# Fitting a minibinder to TsaE

How do you grip a surface where oily side chains sit right beside charged ones? This site on TsaE, a tRNA threonylcarbamoyladenosine biosynthesis protein, mixes phenylalanine, isoleucine and tyrosine with glutamates, an arginine and a lysine. A binder has to cover the nonpolar groups without leaving a charge stranded away from water.

The target sequence: MTMQWRLADEDRQVALGEALGRALAGQGSVYLEGELGAGKTTLTRGILRAHGHQGAVKSPTYTLVEPYELGEVRVHHFDLYRLGDPEELEFIGGRDLLGEAALCVIEWPERGRGWLPEPDVRVQLYLDEPGRVAVLHAGTDHGRRVLECLAAGMPAQDDHPASRHDGRGKDMAGKDEQDS

The starting design, a 94-residue minibinder: ERRLSEADRRRIQETYRELREATREFLDRVDELTGDGELSEEDERELQRARREYIRQATHDFRRLRRLGSGSERASRAIERIIDNFEEFPEEPV

A model of the two together, with the target as the first chain:
């Protein structure tokens, strides 16, 4: 199941994060993919705001994880940008944090490949100046229910042909990073 | 290579938690002291005291992590990566 939203500005990015946070209702896993500056932390701020967090949200780039205790809800915000080896997650207690009845929001999940499980929801953020496009993929039955709930409250848009300008004929060095 | 015991892994995780909490407390203190835009002489002294306390705590935690992981080459490598990340974090100016 795949759905997408065009987000005209930062306020819309936060609004999508808030709606996604409400749909998750304090439990599940969300992987946030996108280039530096694509809005992963902005979306995370919305998710945290939906659970009552009012303060600043900074990505935990060097500590790898920041826990939030928000009433009865626990949120674990990960940033894996600086992760060198996925096994490092074992030593920071990542298995317990992912196994708890909690909400996990993970930036740069590709750095944890080989260790991280399949998420409930995968989010891909693309630049579409002055805004963004968010493409959401359900990875589990829970993720499908979350996307259905999200779309009921904030209707999704038709599939966006945002990334079609150079996908053909490129080989090795022509990875599809940052073109969108 | 021998794997660490569950008890040693748990002690490593606990030590990491202490380090993360100390780092958050220091960064929060930096934000408090620099948040009004101008550092008084007293604020500068307080910032230096907070930095010294953080360095003392972090150094203790780094030594403990290294000791706890020393029986496993894999654990030692992961721990050095974790420590390097803490030594590289930025300090926000006013």

All structures and outcomes here are model predictions, plausible but untested by experiment. Each mutant is built on and compared with the best design so far, the template. Mutations are always in the binder.

## Helix 1 and the tail loop

What happens with I12L+F89Y? The binder's I12 rests against target F91, and its F89, in the tail loop, against target Y62. The result is a predicted loss. The model cannot place this mutant with confidence, so there are no reliable contacts to explain it.

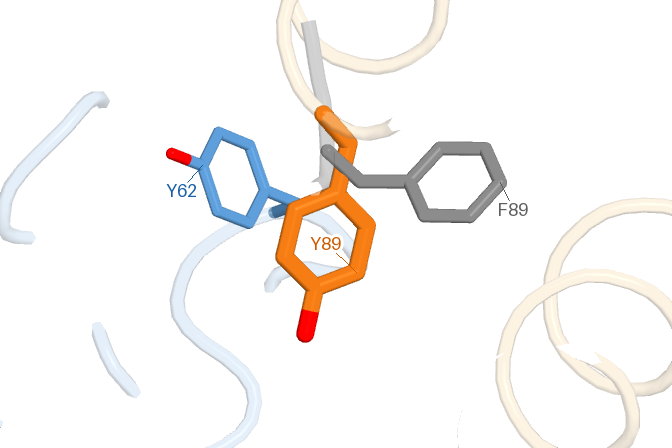
F89Y near target Y62, with the old side chain in gray, the new one in orange and the target in blue. In every panel, a dashed line is a polar contact in that particular model; some don't hold up in repeat predictions, and the text doesn't count them.

What about R9L, at a helix 1 position with no lasting hold on the target? It is predicted to stabilize the complex, and becomes the template. L9 joins the binder side chains around target F91, although the binder's R24 stops packing against target E66. Leucine probably helps by shielding more of the aromatic ring from water.

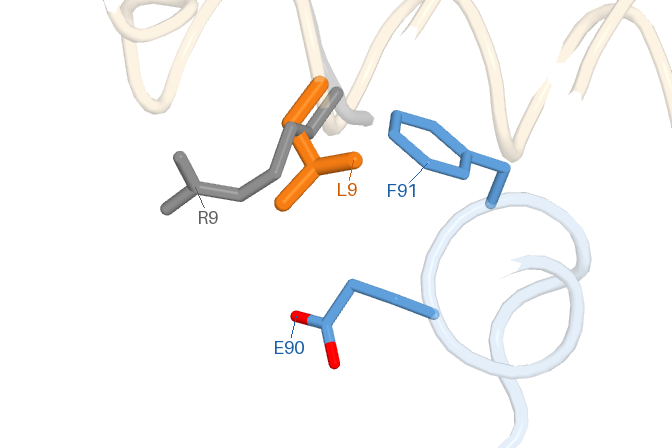
R9L beside target E90 and F91.

How does Q13Y+F89L fare? Binder Q13 hydrogen-bonds to the backbone of target E90 and touches F91 and G93, while binder F89 meets target Y62. The pair is predicted to destabilize the complex. Y13 lies against target I92 and G93 but gives up the hydrogen bond, and L89 still reaches Y62. The missing bond or the smaller partner for Y62 could be responsible.

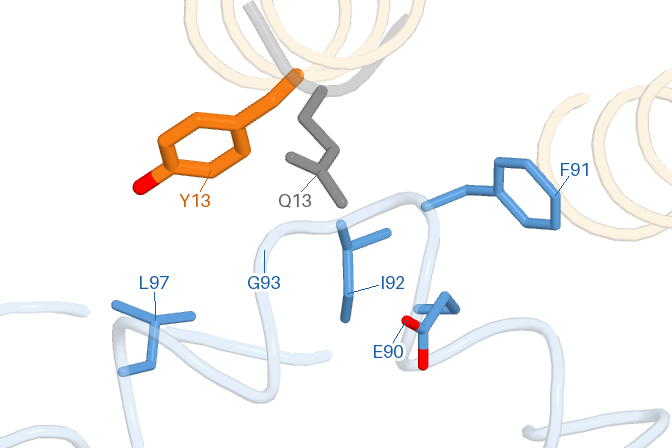
Q13Y among target E90, F91, I92, G93 and L97.

## Across helices 1, 2 and 3

What comes of I12L+N85M? Binder I12 contacts target F91, and N85, on helix 3, hydrogen-bonds to target R82. This is a predicted loss. L12 stays on F91, and M85 spreads across target Y62, L64 and R82. That extra packing may not repay the lost hydrogen bond, though the leucine could also contribute.

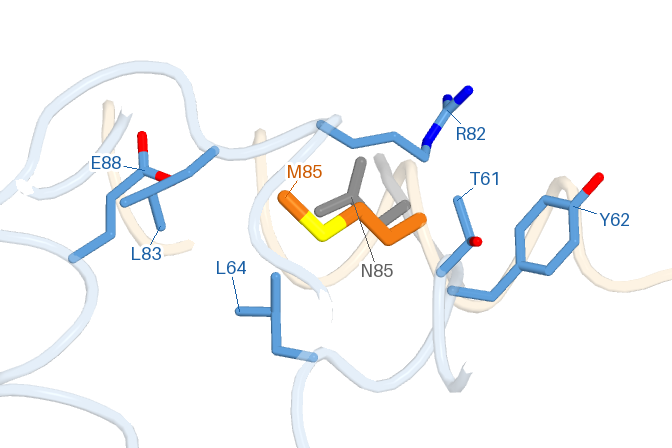
N85M with target Y62, L64 and R82 among its neighbors.

And R20D+I82L? The binder's R20 stretches from helix 1 over target T63, V65 and P67, and its I82, on helix 3, touches target I92. A large predicted loss follows. L82 keeps the I92 contact, but D20 only grazes T63 and V65. Aspartate is probably too short to cover this patch, and it brings negative charge near target E66.

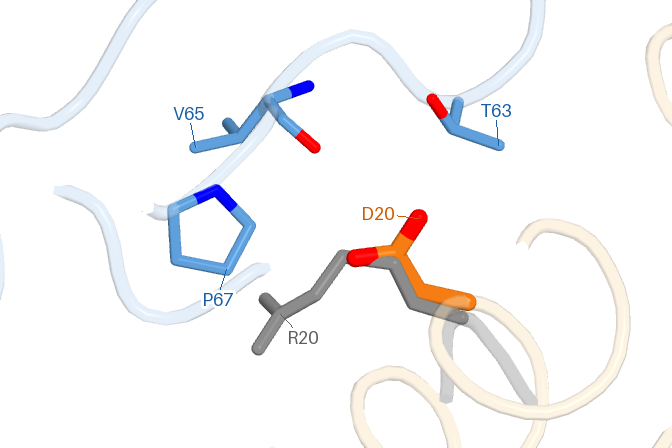
R20D facing target T63, V65 and P67.

What does T59R+I79V do? Neither T59, on helix 2, nor I79, on helix 3, makes steady contact with the target. The mutant is a predicted gain and takes over as the template. The new residues have no steady contact either, and binder R20 slips off target V65, so the contacts do not explain the gain.

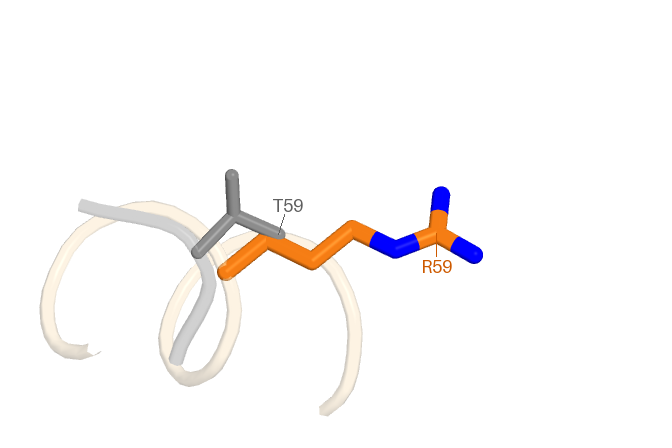
T59R, with no target residue near enough to draw.

## Where helix 1 meets F91, I92 and T63

How does the template take I12M+Q13G? Both old residues touch target F91, and Q13 also meets G93 and hydrogen-bonds to the E90 backbone. The change is predicted to destabilize the complex. M12 remains on F91, while G13 merely brushes F91, I92 and G93. As with tyrosine at 13, the hydrogen bond disappears, and glycine may also loosen the helix.

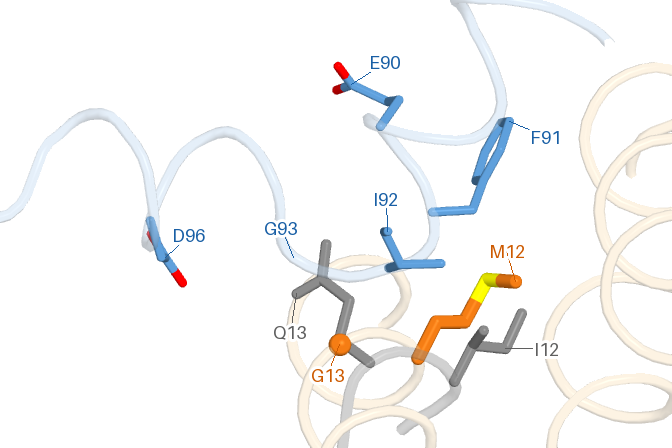
I12M+Q13G opposite target E90, F91, I92 and G93.

Where does Y16F+A78S lead? Binder Y16 leans on target I92 and hydrogen-bonds to the T63 backbone, while A78, on helix 3, touches target F91. Predicted stability is essentially unchanged, and the template stays. F16 loses the bond but holds I92, and S78 contacts target E88 and F91. Either the tyrosine hydroxyl matters little, or the serine makes up for it.

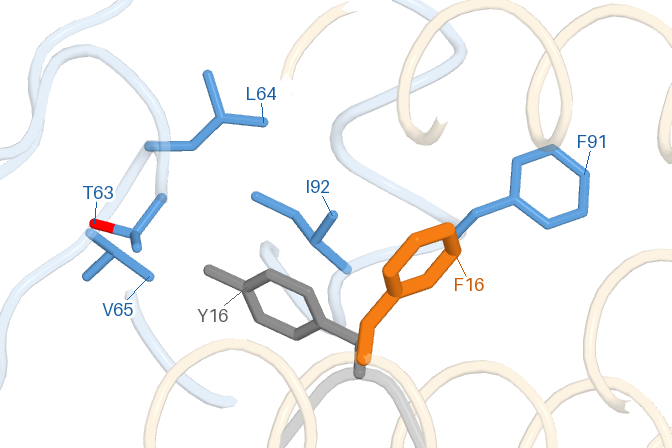
Y16F near target T63, V65 and I92.

What if the pair is I12F+Y16F? This replaces the binder's isoleucine on target F91 and its tyrosine between target T63 and I92. The predicted loss is large. F12 and F16 still touch F91 and I92 respectively, but the T63 hydrogen bond goes, and binder I82 loses target I92. Since Y16F was tolerated alongside A78S, suspicion falls on position 12, where a bulky ring may disturb the neighboring packing.

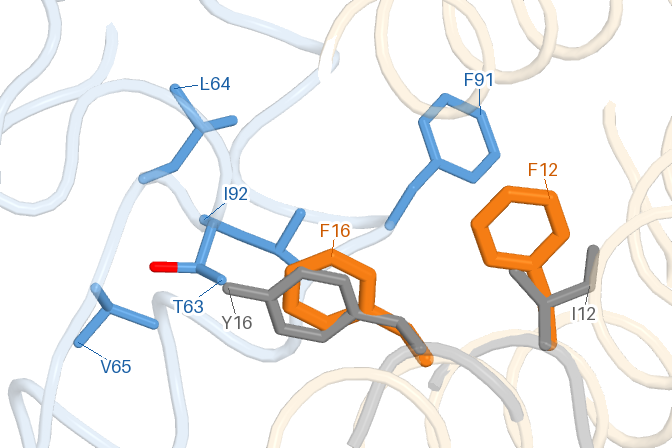
I12F+Y16F beside target T63, F91 and I92.

What is the effect of Y16V+R20S? In the template, Y16 spans target T63 and I92, and R20 covers target T63 and P67. Together the mutations are predicted to destabilize the complex. V16 still touches I92, and S20 takes up a hydrogen bond to the T63 backbone, but no longer reaches P67. The shorter side chains probably bury too little surface.

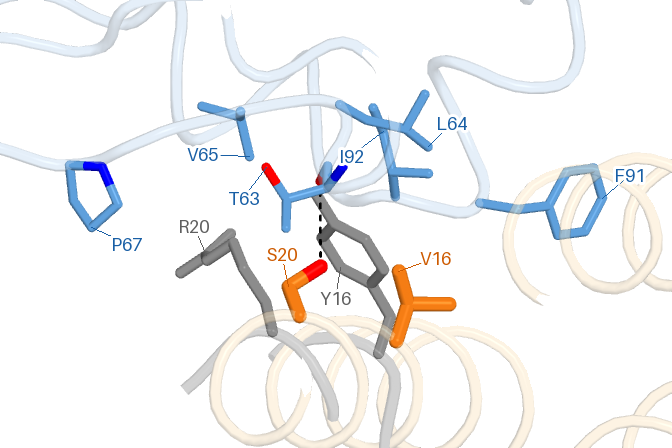
Y16V+R20S across from target T63, P67 and I92.

## Helix 3 and the target's charged residues

How does I82F+N85Q turn out? Binder I82 sits against target I92, while N85 touches target Y62 and hydrogen-bonds to target R82. It gives a large predicted loss. F82 meets T63 instead of I92, and Q85 bonds to the R82 backbone but leaves Y62. Binder R81 also stops packing against target E88. The larger side chains may not fit where their predecessors did.

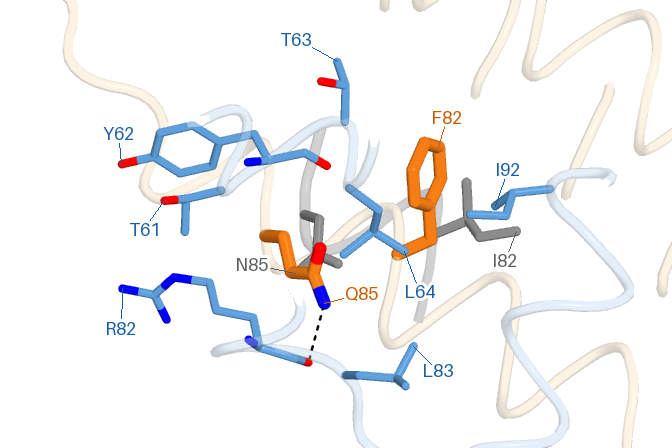
I82F+N85Q among target Y62, T63, R82 and I92.

What about R81G+I82L? Binder R81 forms a salt bridge with target E88, and its neighbor I82 touches target I92. This pair is predicted to stabilize the complex and becomes the template. G81 hardly reaches E88, but L82 now packs against both E88 and I92. Binder Y16 and T23 gain packing on target T63, and R20 regains V65, although N85 loses its bond to target R82.

Better packing may outweigh the salt bridge, since water competes for exposed charges. Neither mutation was tested alone, but the result suggests that R20D was the main problem in R20D+I82L.

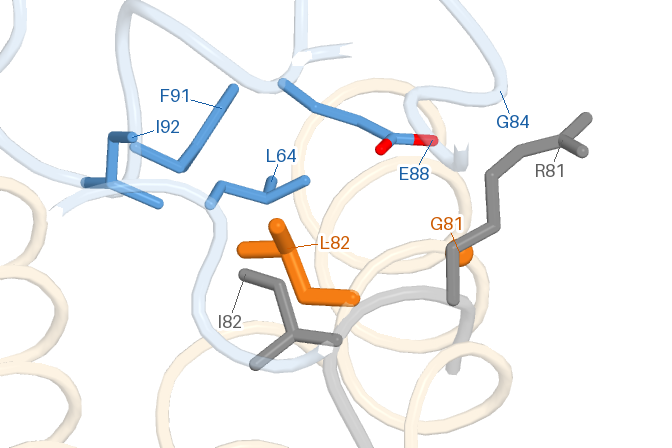
R81G+I82L next to target E88, F91 and I92.

What follows from L9H+R74Q? Binder L9 and R74 both touch target F91, and R74 also forms a salt bridge with target E87. The mutant is predicted to destabilize the complex sharply. H9 contacts E90 and F91, while Q74 hydrogen-bonds to E87 and leaves F91. Binder L4 loses F91 too. Poorer nonpolar cover for the ring and the missing charge pair are both plausible causes.

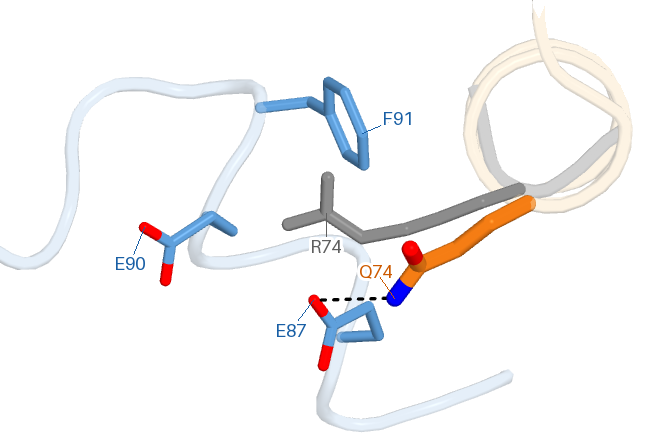
R74Q near target E87, E90 and F91.

Does L19I+E88D make a difference? L19, on helix 1, has no steady target contact. The binder's own E88, in the tail loop, pairs with target R82 and hydrogen-bonds through its backbone to target Y62. The prediction is about level, so the template is kept. I19 likewise makes no steady contact, and D88 retains the salt bridge without the backbone bond. Keeping the charge may be enough here.

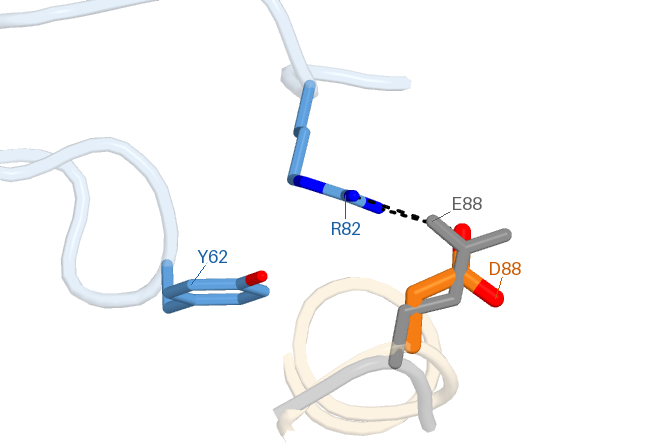
Binder E88D beside target Y62 and R82.

What does A75K do to a helix 3 alanine that lies against target F91? It brings a large predicted loss. K75 forms a salt bridge with target E87 but does not pack on F91. Binder R74 loses F91 as well, and A78 loses target E88, although V79 now reaches the ring. Lysine is probably too long and polar for this spot, disturbing packing that the new salt bridge cannot replace.

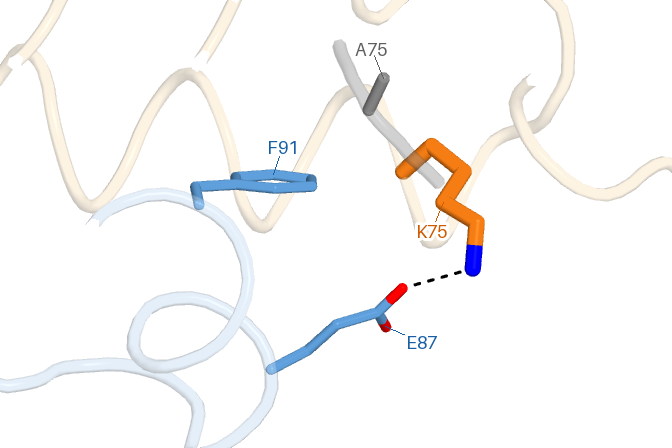
A75K with target E87 and F91.

## What TsaE asks of a binder

The best design carries R9L+T59R+I79V+R81G+I82L. It has a confidently modelled interface and a large predicted gain over the start.

Its sequence: ERRLSEADLRRIQETYRELREATREFLDRVDELTGDGELSEEDERELQRARREYIRQARHDFRRLRRLGSGSERASRAVEGLIDNFEEFPEEPV

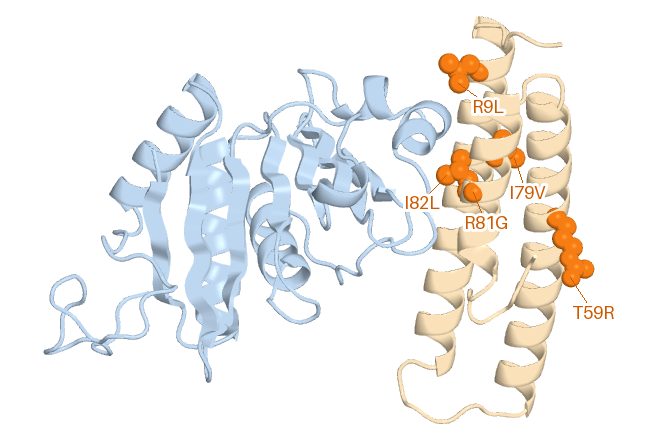
The final complex, with the target in pale blue, the binder in pale orange and side chains changed from the start as orange spheres.

The predictions favor close, mostly nonpolar cover for target F91, supplied by binder L4, L9, I12, A75 and A78. Leucine at 9 and small alanine at 75 have the clearest support, since each was tested by a single mutation. Every mutant that replaced I12 was a predicted loss, though each carried a second change. Target I92 appears to suit an aromatic ring at binder position 16 and an aliphatic side chain such as leucine at 82.

Around this center, the predictions favor keeping binder Q13 for the target's E90 backbone, a long R20 over target T63, V65 and P67, and N85 and F89 against target Y62. They also favor R74 opposite target E87 and an acid at binder position 88 opposite target R82. Binder R24 and D31 pair with target E66 and K58, but were never varied.

The changes to avoid, on these predictions, are short side chains at 20, bulky rings at 12 or 82, and a salt bridge bought at the cost of packing around target F91.